One phenylalanine stood out at this site, sitting in a loop while most of the residues around it belonged to helices. It was part of a SEL1-like repeat protein from an unclassified Acinetobacter, and the sequence used may be just one domain of that protein.

The target: MNKKTILALCLSAVFLMACSSKEQREFKSALKIAQSGDATAQMKVGDLYLSGTGTEQNIEQSVHWYKAAADQGTTVAFAWLMTQAYQGNSHADQVIRKMQQDGNIFLAHWVLDLAKKNS

The starting design, a 69-residue minibinder with two helices: PITLEEMEESHQEFIDAESELRELAERGLKSEELEKAIRKARELVELLGEPIKEIKEKRREERRGGRPR

The two are predicted to dock like this:
Amino acid sequence: MNKKTILALCLSAVFLMACSSKEQREFKSALKIAQSGDATAQMKVGDLYLSGTGTEQNIEQSVHWYKAAADQGTTVAFAWLMTQAYQGNSHADQVIRKMQQDGNIFLAHWVLDLAKKNS
Amino acid sequence: PITLEEMEESHQEFIDAESELRELAERGLKSEELEKAIRKARELVELLGEPIKEIKEKRREERRGGRPR
Repeated sequence: MNKKTILALCLSAVFLMACSSKEQREFKSALKIAQSGDATAQMKVGDLYLSGTGTEQNIEQSVHWYKAAADQGTTVAFAWLMTQAYQGNSHADQVIRKMQQDGNIFLAHWVLDLAKKNS
Repeated sequence: PITLEEMEESHQEFIDAESELRELAERGLKSEELEKAIRKARELVELLGEPIKEIKEKRREERRGGRPR
């Protein structure tokens, strides 16, 4: 490689690191909110882990945070986990199967329990 | 992996849940929690319905040999 090619690669790496720093700050902010229990932030952190934005890509962590949102009754998070499990995501498959075994909060039992509370 | 049949079972459970909750509302039971539960059940019916429909159409086309045109 000549000096112009090396310089271009170095400049591209510096630009990518600057974008990564902004993304890292966004990830850390979302993570703080997700850790406080905010379901929307939990799905956001899941998305960031899935794409590797602001953090190293981590499929298991993506599923972990989506599960946290689903455990709070977030319908989008549950549907996401179900679709991922069908598509071959083994972590999502394990989560969905455990939810079904443990009396999934989205099953008829949860709905009937809610109805009993209001009767 | 989760099978299509397992997805359909979950989908049907949410259809049934919405129906039961709406029946309670028709009988005069009114609460913010009942309305929230109805909305969540409806959302899950919609969110799961489209992927299931697409998968079944793909299987139907594959069974027929994916007839062109």

Nothing was measured in a lab, so every structure and every outcome here is a computed prediction. Each variant was made from the best design so far and compared with it.

We begin on the binder's second helix with Glu43Met. The glutamate had hydrogen-bonded to the target's Thr75 and rested against it. The variant came out behind in the prediction. The model could not place it reliably, perhaps because methionine is a poor partner for a threonine hydroxyl.

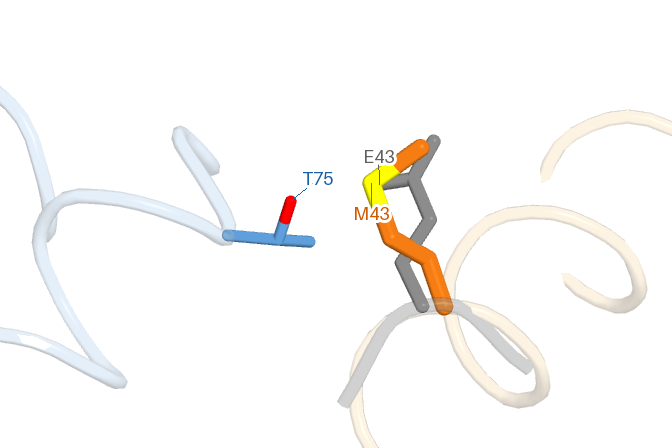
Glu43Met beside the target's Thr75, with the old side chain in gray, the new one in orange and target residues in blue. Here and below, any dashes link polar atoms that lie close in one sampled model; the text follows the consensus of the predictions, so the two can differ.

Next came Ala17Gly + Leu47Phe. Ala17, on the first helix, had only grazed the target's Val111, while Leu47 lay against Thr75, Val76 and Ala79. The pair scored below the starting design. Its position on the target was uncertain; glycine may have loosened the helix, or the ring may have been too bulky.

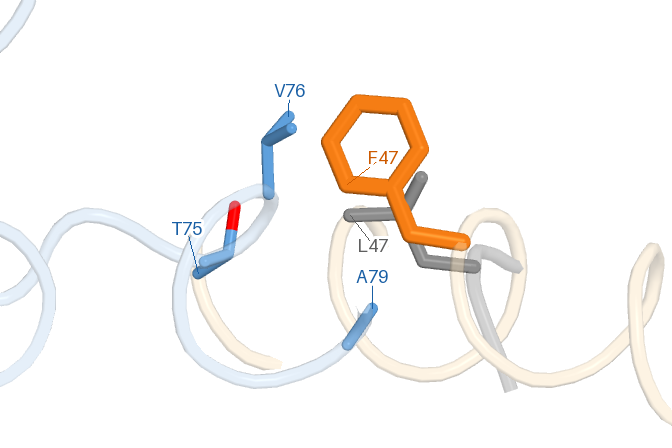
Leu47Phe with the target's Thr75, Val76 and Ala79.

Ala17Met + Glu33Leu changed the same alanine along with a second-helix glutamate that had no lasting contact with the target. This was predicted to be harmful. No dependable arrangement emerged, and the old contacts offered no explanation.

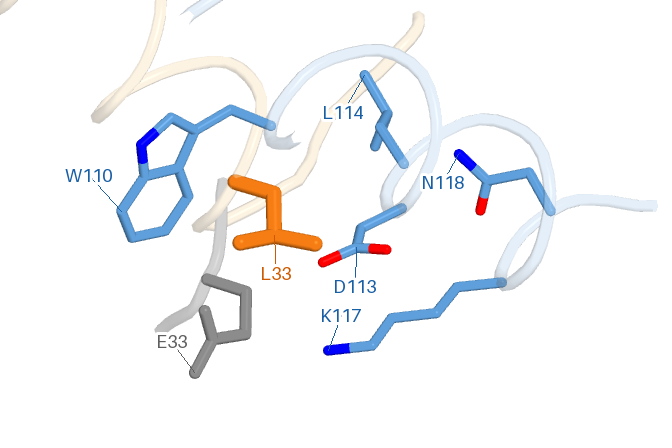
Glu33Leu with the target's Trp110, Asp113, Leu114, Lys117 and Asn118.

Leu44Lys + Leu48Gly replaced two leucines on the second helix, one against the target's Thr75 and Phe78, the other against Ala79 and Met82. The variant was predicted to bind much more weakly. It had no convincing placement, plausibly because a largely nonpolar patch now faced a charge and a gap.

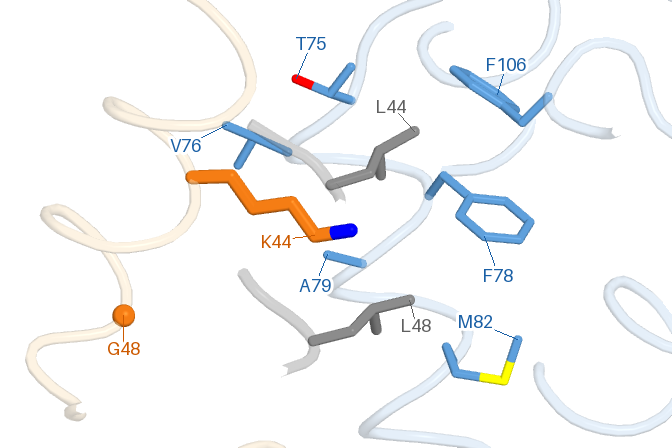
Leu44Lys + Leu48Gly laid onto the earlier design's pose, near the target's Thr75, Phe78, Ala79 and Met82.

Leu44Phe swapped the leucine on Thr75 and Phe78 for an aromatic ring. It came out behind in the prediction. The model was again unsure of the complex, which suggested that shape mattered here as well as hydrophobicity.

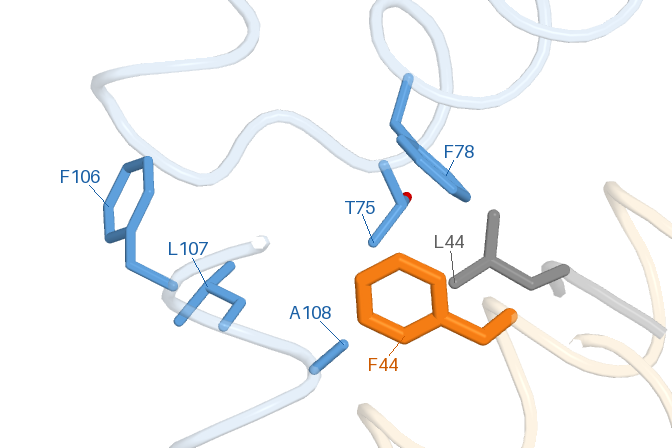
Leu44Phe near the target's Thr75, Phe78 and Phe106.

Lys40Glu reversed a charge on the second helix, where the lysine had touched the target's Thr75 and hydrogen-bonded to the backbone of Gly73. The variant was predicted to bind far more tightly and became the best design so far. Glu40 lay against Phe106, the loop phenylalanine, and Leu107, and it hydrogen-bonded to the backbone of Leu107 and Ala108. The binder's Glu20 also gained contact with Leu112. Leu107 and Ala108 begin a target helix, and the free backbone NH groups at such a spot probably suited a carboxylate.

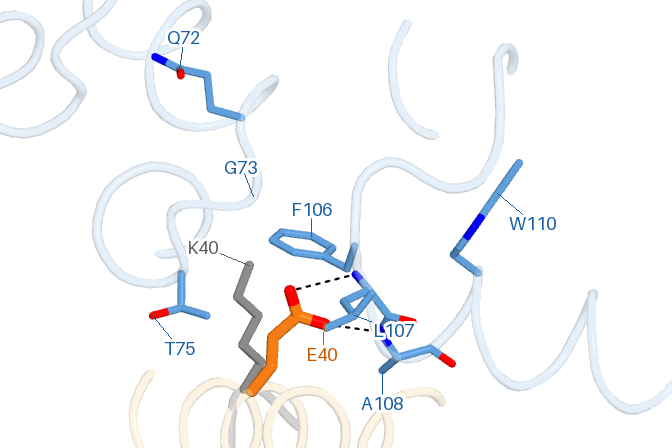
Lys40Glu with the target's Gly73, Thr75, Phe106, Leu107 and Ala108.

Ile2Gln took us to the binder's opening loop. The isoleucine had nestled among the target's Ala85, Ile96 and Arg97, with a backbone-to-backbone hydrogen bond to Ala85. The variant scored far below the best design so far. It could not be positioned with confidence, and a polar amide was presumably a poor substitute for a hydrophobic anchor.

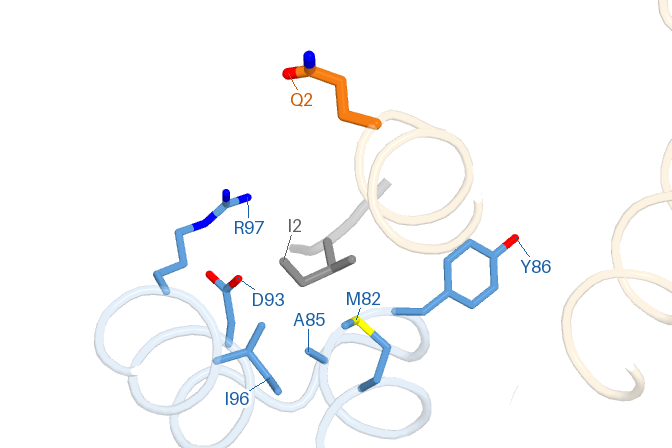
Ile2Gln laid onto the earlier design's pose, near the target's Ala85, Ile96 and Arg97.

Ala17Leu enlarged the alanine, which by now just brushed the target's Leu112. The substitution was predicted to be harmless but no help, and was not kept. Leu17 reached Ala108, His109 and Leu112, and the binder's Glu20 formed a salt bridge with Lys116, but its Leu44 lost contact with Phe78. The gains and the loss may have cancelled.

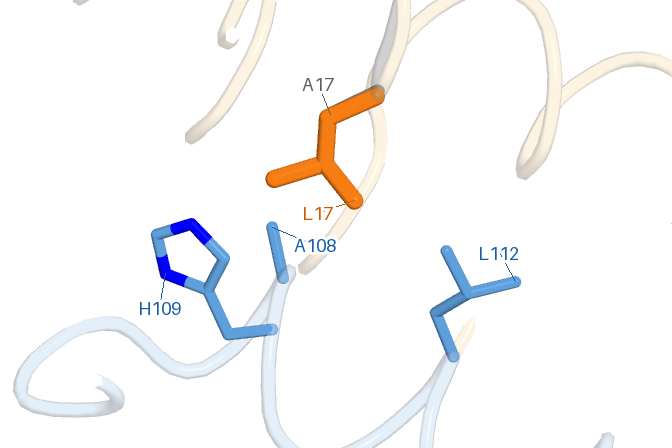
Ala17Leu with the target's Ala108, His109 and Leu112.

Glu40Leu replaced the glutamate that touched Phe106 and bonded to the backbone of Leu107 and Ala108. Binding was predicted to be much weaker. Leu40 touched only Thr75, and the binder's Glu20 came away from Leu112. A leucine side chain cannot accept hydrogen bonds, which supported the idea that the carboxylate mattered.

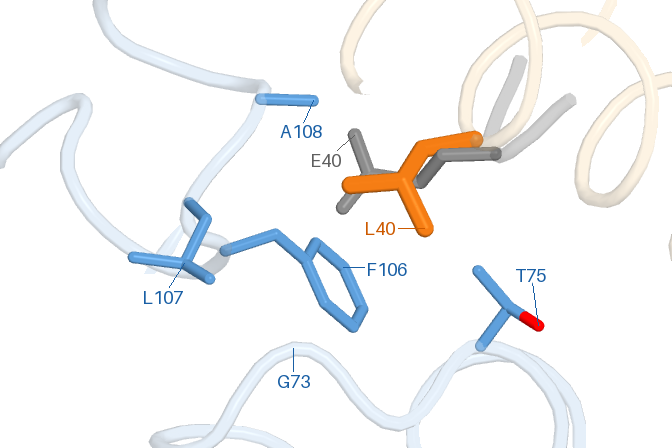
Glu40Leu with the target's Thr75, Phe106, Leu107 and Ala108.

In Glu6Ser + Leu24Phe, both on the first helix, the glutamate had formed a salt bridge with the target's Arg97 and the leucine had rested on Ala115. The pair came out far behind in the prediction. Ser6 hydrogen-bonded to Gln100 instead, Phe24 stayed on Ala115, and the binder's Ile2 picked up Tyr86. The missing salt bridge was a plausible cause, though neither substitution was tested alone.

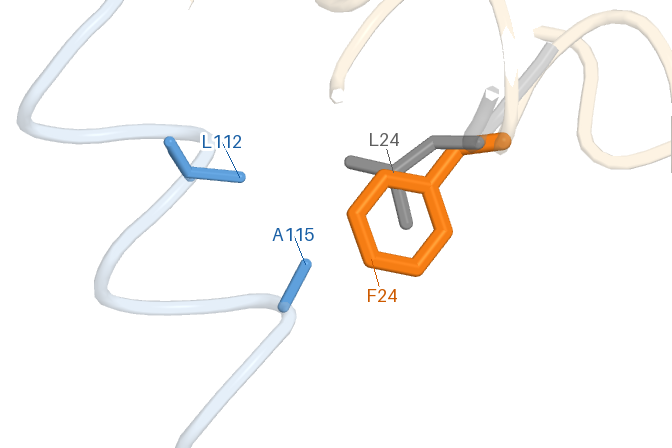
Leu24Phe with the target's Leu112 and Ala115.

Glu40Thr + Leu47Glu changed the glutamate bonded to the backbone of Leu107 and Ala108, along with the leucine on Thr75 and Val76. The prediction put this variant far behind. Thr40 scarcely reached Thr75 and Phe106, and Glu47 only skimmed Thr75, Val76 and Ala79. Threonine was probably too short for the backbone bonds, and glutamate too polar for the leucine's place; either could have been costly.

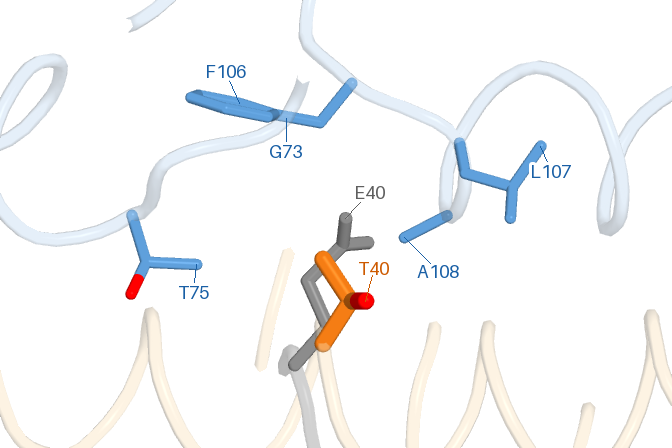
Glu40Thr with the target's Thr75, Phe106, Leu107 and Ala108.

Leu21Val shortened a first-helix residue that had spanned the target's Ala108, Val111 and Leu112. It scored below the best design so far. Val21 kept only Val111, and although the binder's Ala17 gained Ala108, its Ala37 lost Val111. Valine seemed to lack the reach to cover this surface.

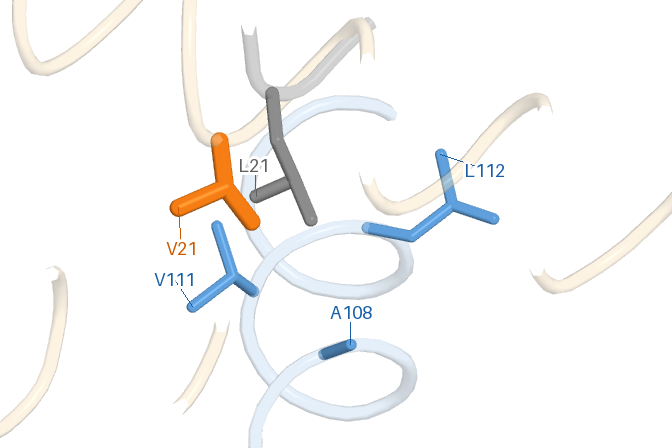
Leu21Val with the target's Ala108, Val111 and Leu112.

Ile2Leu + Lys36Glu altered the loop isoleucine on Ala85, Ile96 and Arg97, and a second-helix lysine lying against the target's Leu107. The pair was predicted to be helpful, and both substitutions were carried forward. Leu2 kept Ala85, backbone bond included, and Ile96, traded Arg97 for Met82, and made a backbone hydrogen bond to Asp93. Glu36 stayed on Leu107. A better fit for leucine or a negative charge near the start of the target helix could each have contributed.

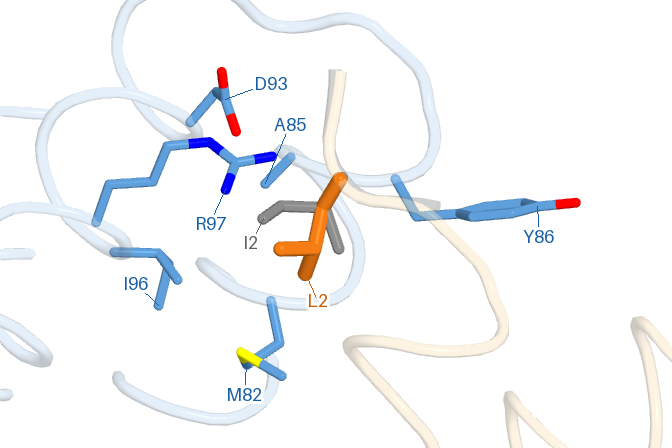
Ile2Leu with the target's Met82, Ala85, Asp93, Ile96 and Arg97.

Ser10Thr + Glu13Tyr lay on the first helix, where the serine had hardly touched the target's Phe78 and Met82 and the glutamate had no consistent partner. The variant came out ahead in the prediction and became the best design so far. Thr10 settled against Phe78 and Met82, and Tyr13 hydrogen-bonded to His109, while the binder's Phe14 gave up Phe78 and His109. Threonine's extra methyl group and tyrosine's long reach both looked useful, but their effects could not be separated.

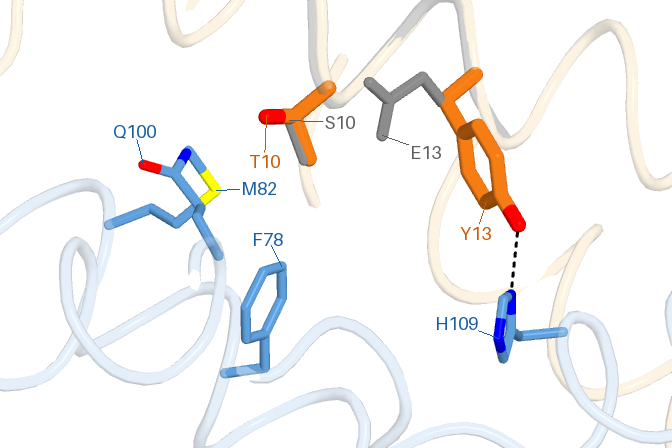
Ser10Thr + Glu13Tyr with the target's Phe78, Met82 and His109.

Glu9Gln + Pro51Ile combined a first-helix glutamate that made no regular target contact with a second-helix proline that grazed the target's Thr83. This pair was predicted to bind more weakly. Gln9 found no partner either. Ile51 and the binder's Leu47 both moved onto Ala79 while its Leu48 left it, so packing seemed to have been reshuffled more than added.

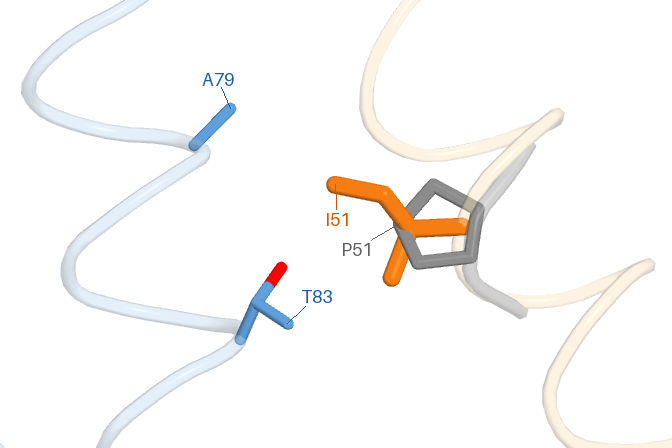
Pro51Ile with the target's Ala79 and Thr83.

Pro51Ile was then tried alone, replacing only that proline at the edge of Thr83. It scored below the best design so far. The same exchange occurred at Ala79, and the binder's Phe14 and Leu24 lost Phe106 and Ala115, respectively. Isoleucine was thus unfavorable by itself, perhaps because replacing the proline changed how the helices sat.

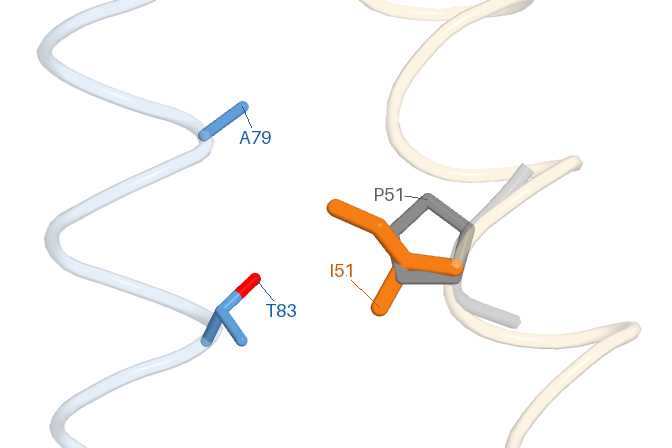
Pro51Ile as a single substitution, with the target's Ala79 and Thr83.

Glu43Met + Ile55Tyr changed the glutamate hydrogen-bonded to Thr75 and a second-helix isoleucine resting on the target's Tyr86. The combination was predicted to be very harmful. Met43 touched Thr75 without the hydrogen bond, and Tyr55 made only glancing contact with Tyr86, which the binder's Leu2 now reached. Methionine had already fallen behind on its own in the starting design, so it likely bore some of the cost.

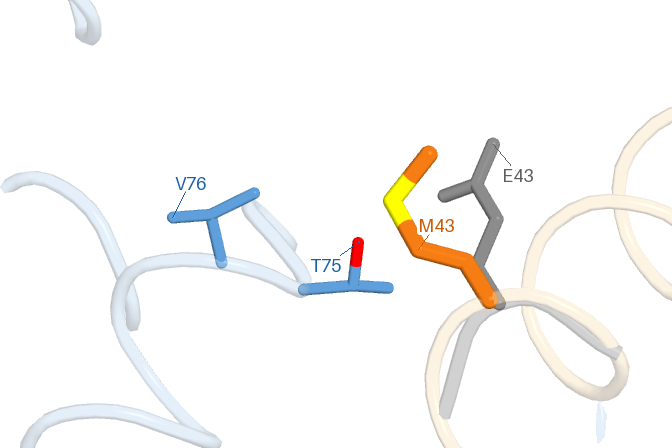
Glu43Met with the target's Thr75 and Val76.

The best design overall carried Ile2Leu + Ser10Thr + Glu13Tyr + Lys36Glu + Lys40Glu. It came out far ahead of the start in the prediction, with a confidently modelled interface.

Its sequence: PLTLEEMEETHQYFIDAESELRELAERGLKSEELEEAIREARELVELLGEPIKEIKEKRREERRGGRPR

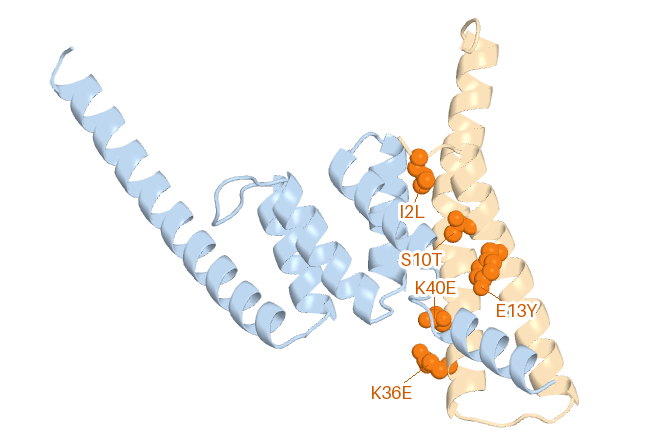
The whole final complex, with the target in pale blue, the binder in pale orange and side chains that differ from the start as orange spheres.

So what did this target want from a binder? Most clearly, the predictions favored glutamate at binder position 40, beside the target's Phe106 and bonded to the backbone of Leu107 and Ala108. They also favored aliphatic side chains of the right size: leucine or isoleucine at 2 against Ala85 and Ile96, leucine at 21 across Ala108, Val111 and Leu112, and leucine at 44 against Thr75 and Phe78. Glutamate at 43 was preferred as a partner for Thr75.

Evidence from paired substitutions was less direct. It favored keeping the binder's Leu47, Leu48 and Ile55 along the target helix from Thr75 to Tyr86, and Glu6 opposite Arg97. It also favored threonine at 10 together with tyrosine at 13, and glutamate at 36 together with leucine at 2.

The predictions argued against polar or charged residues at the hydrophobic anchors, a shorter side chain at 21, an aromatic ring at 44, isoleucine in place of Pro51, and giving up the hydrogen bonds at 40 and 43.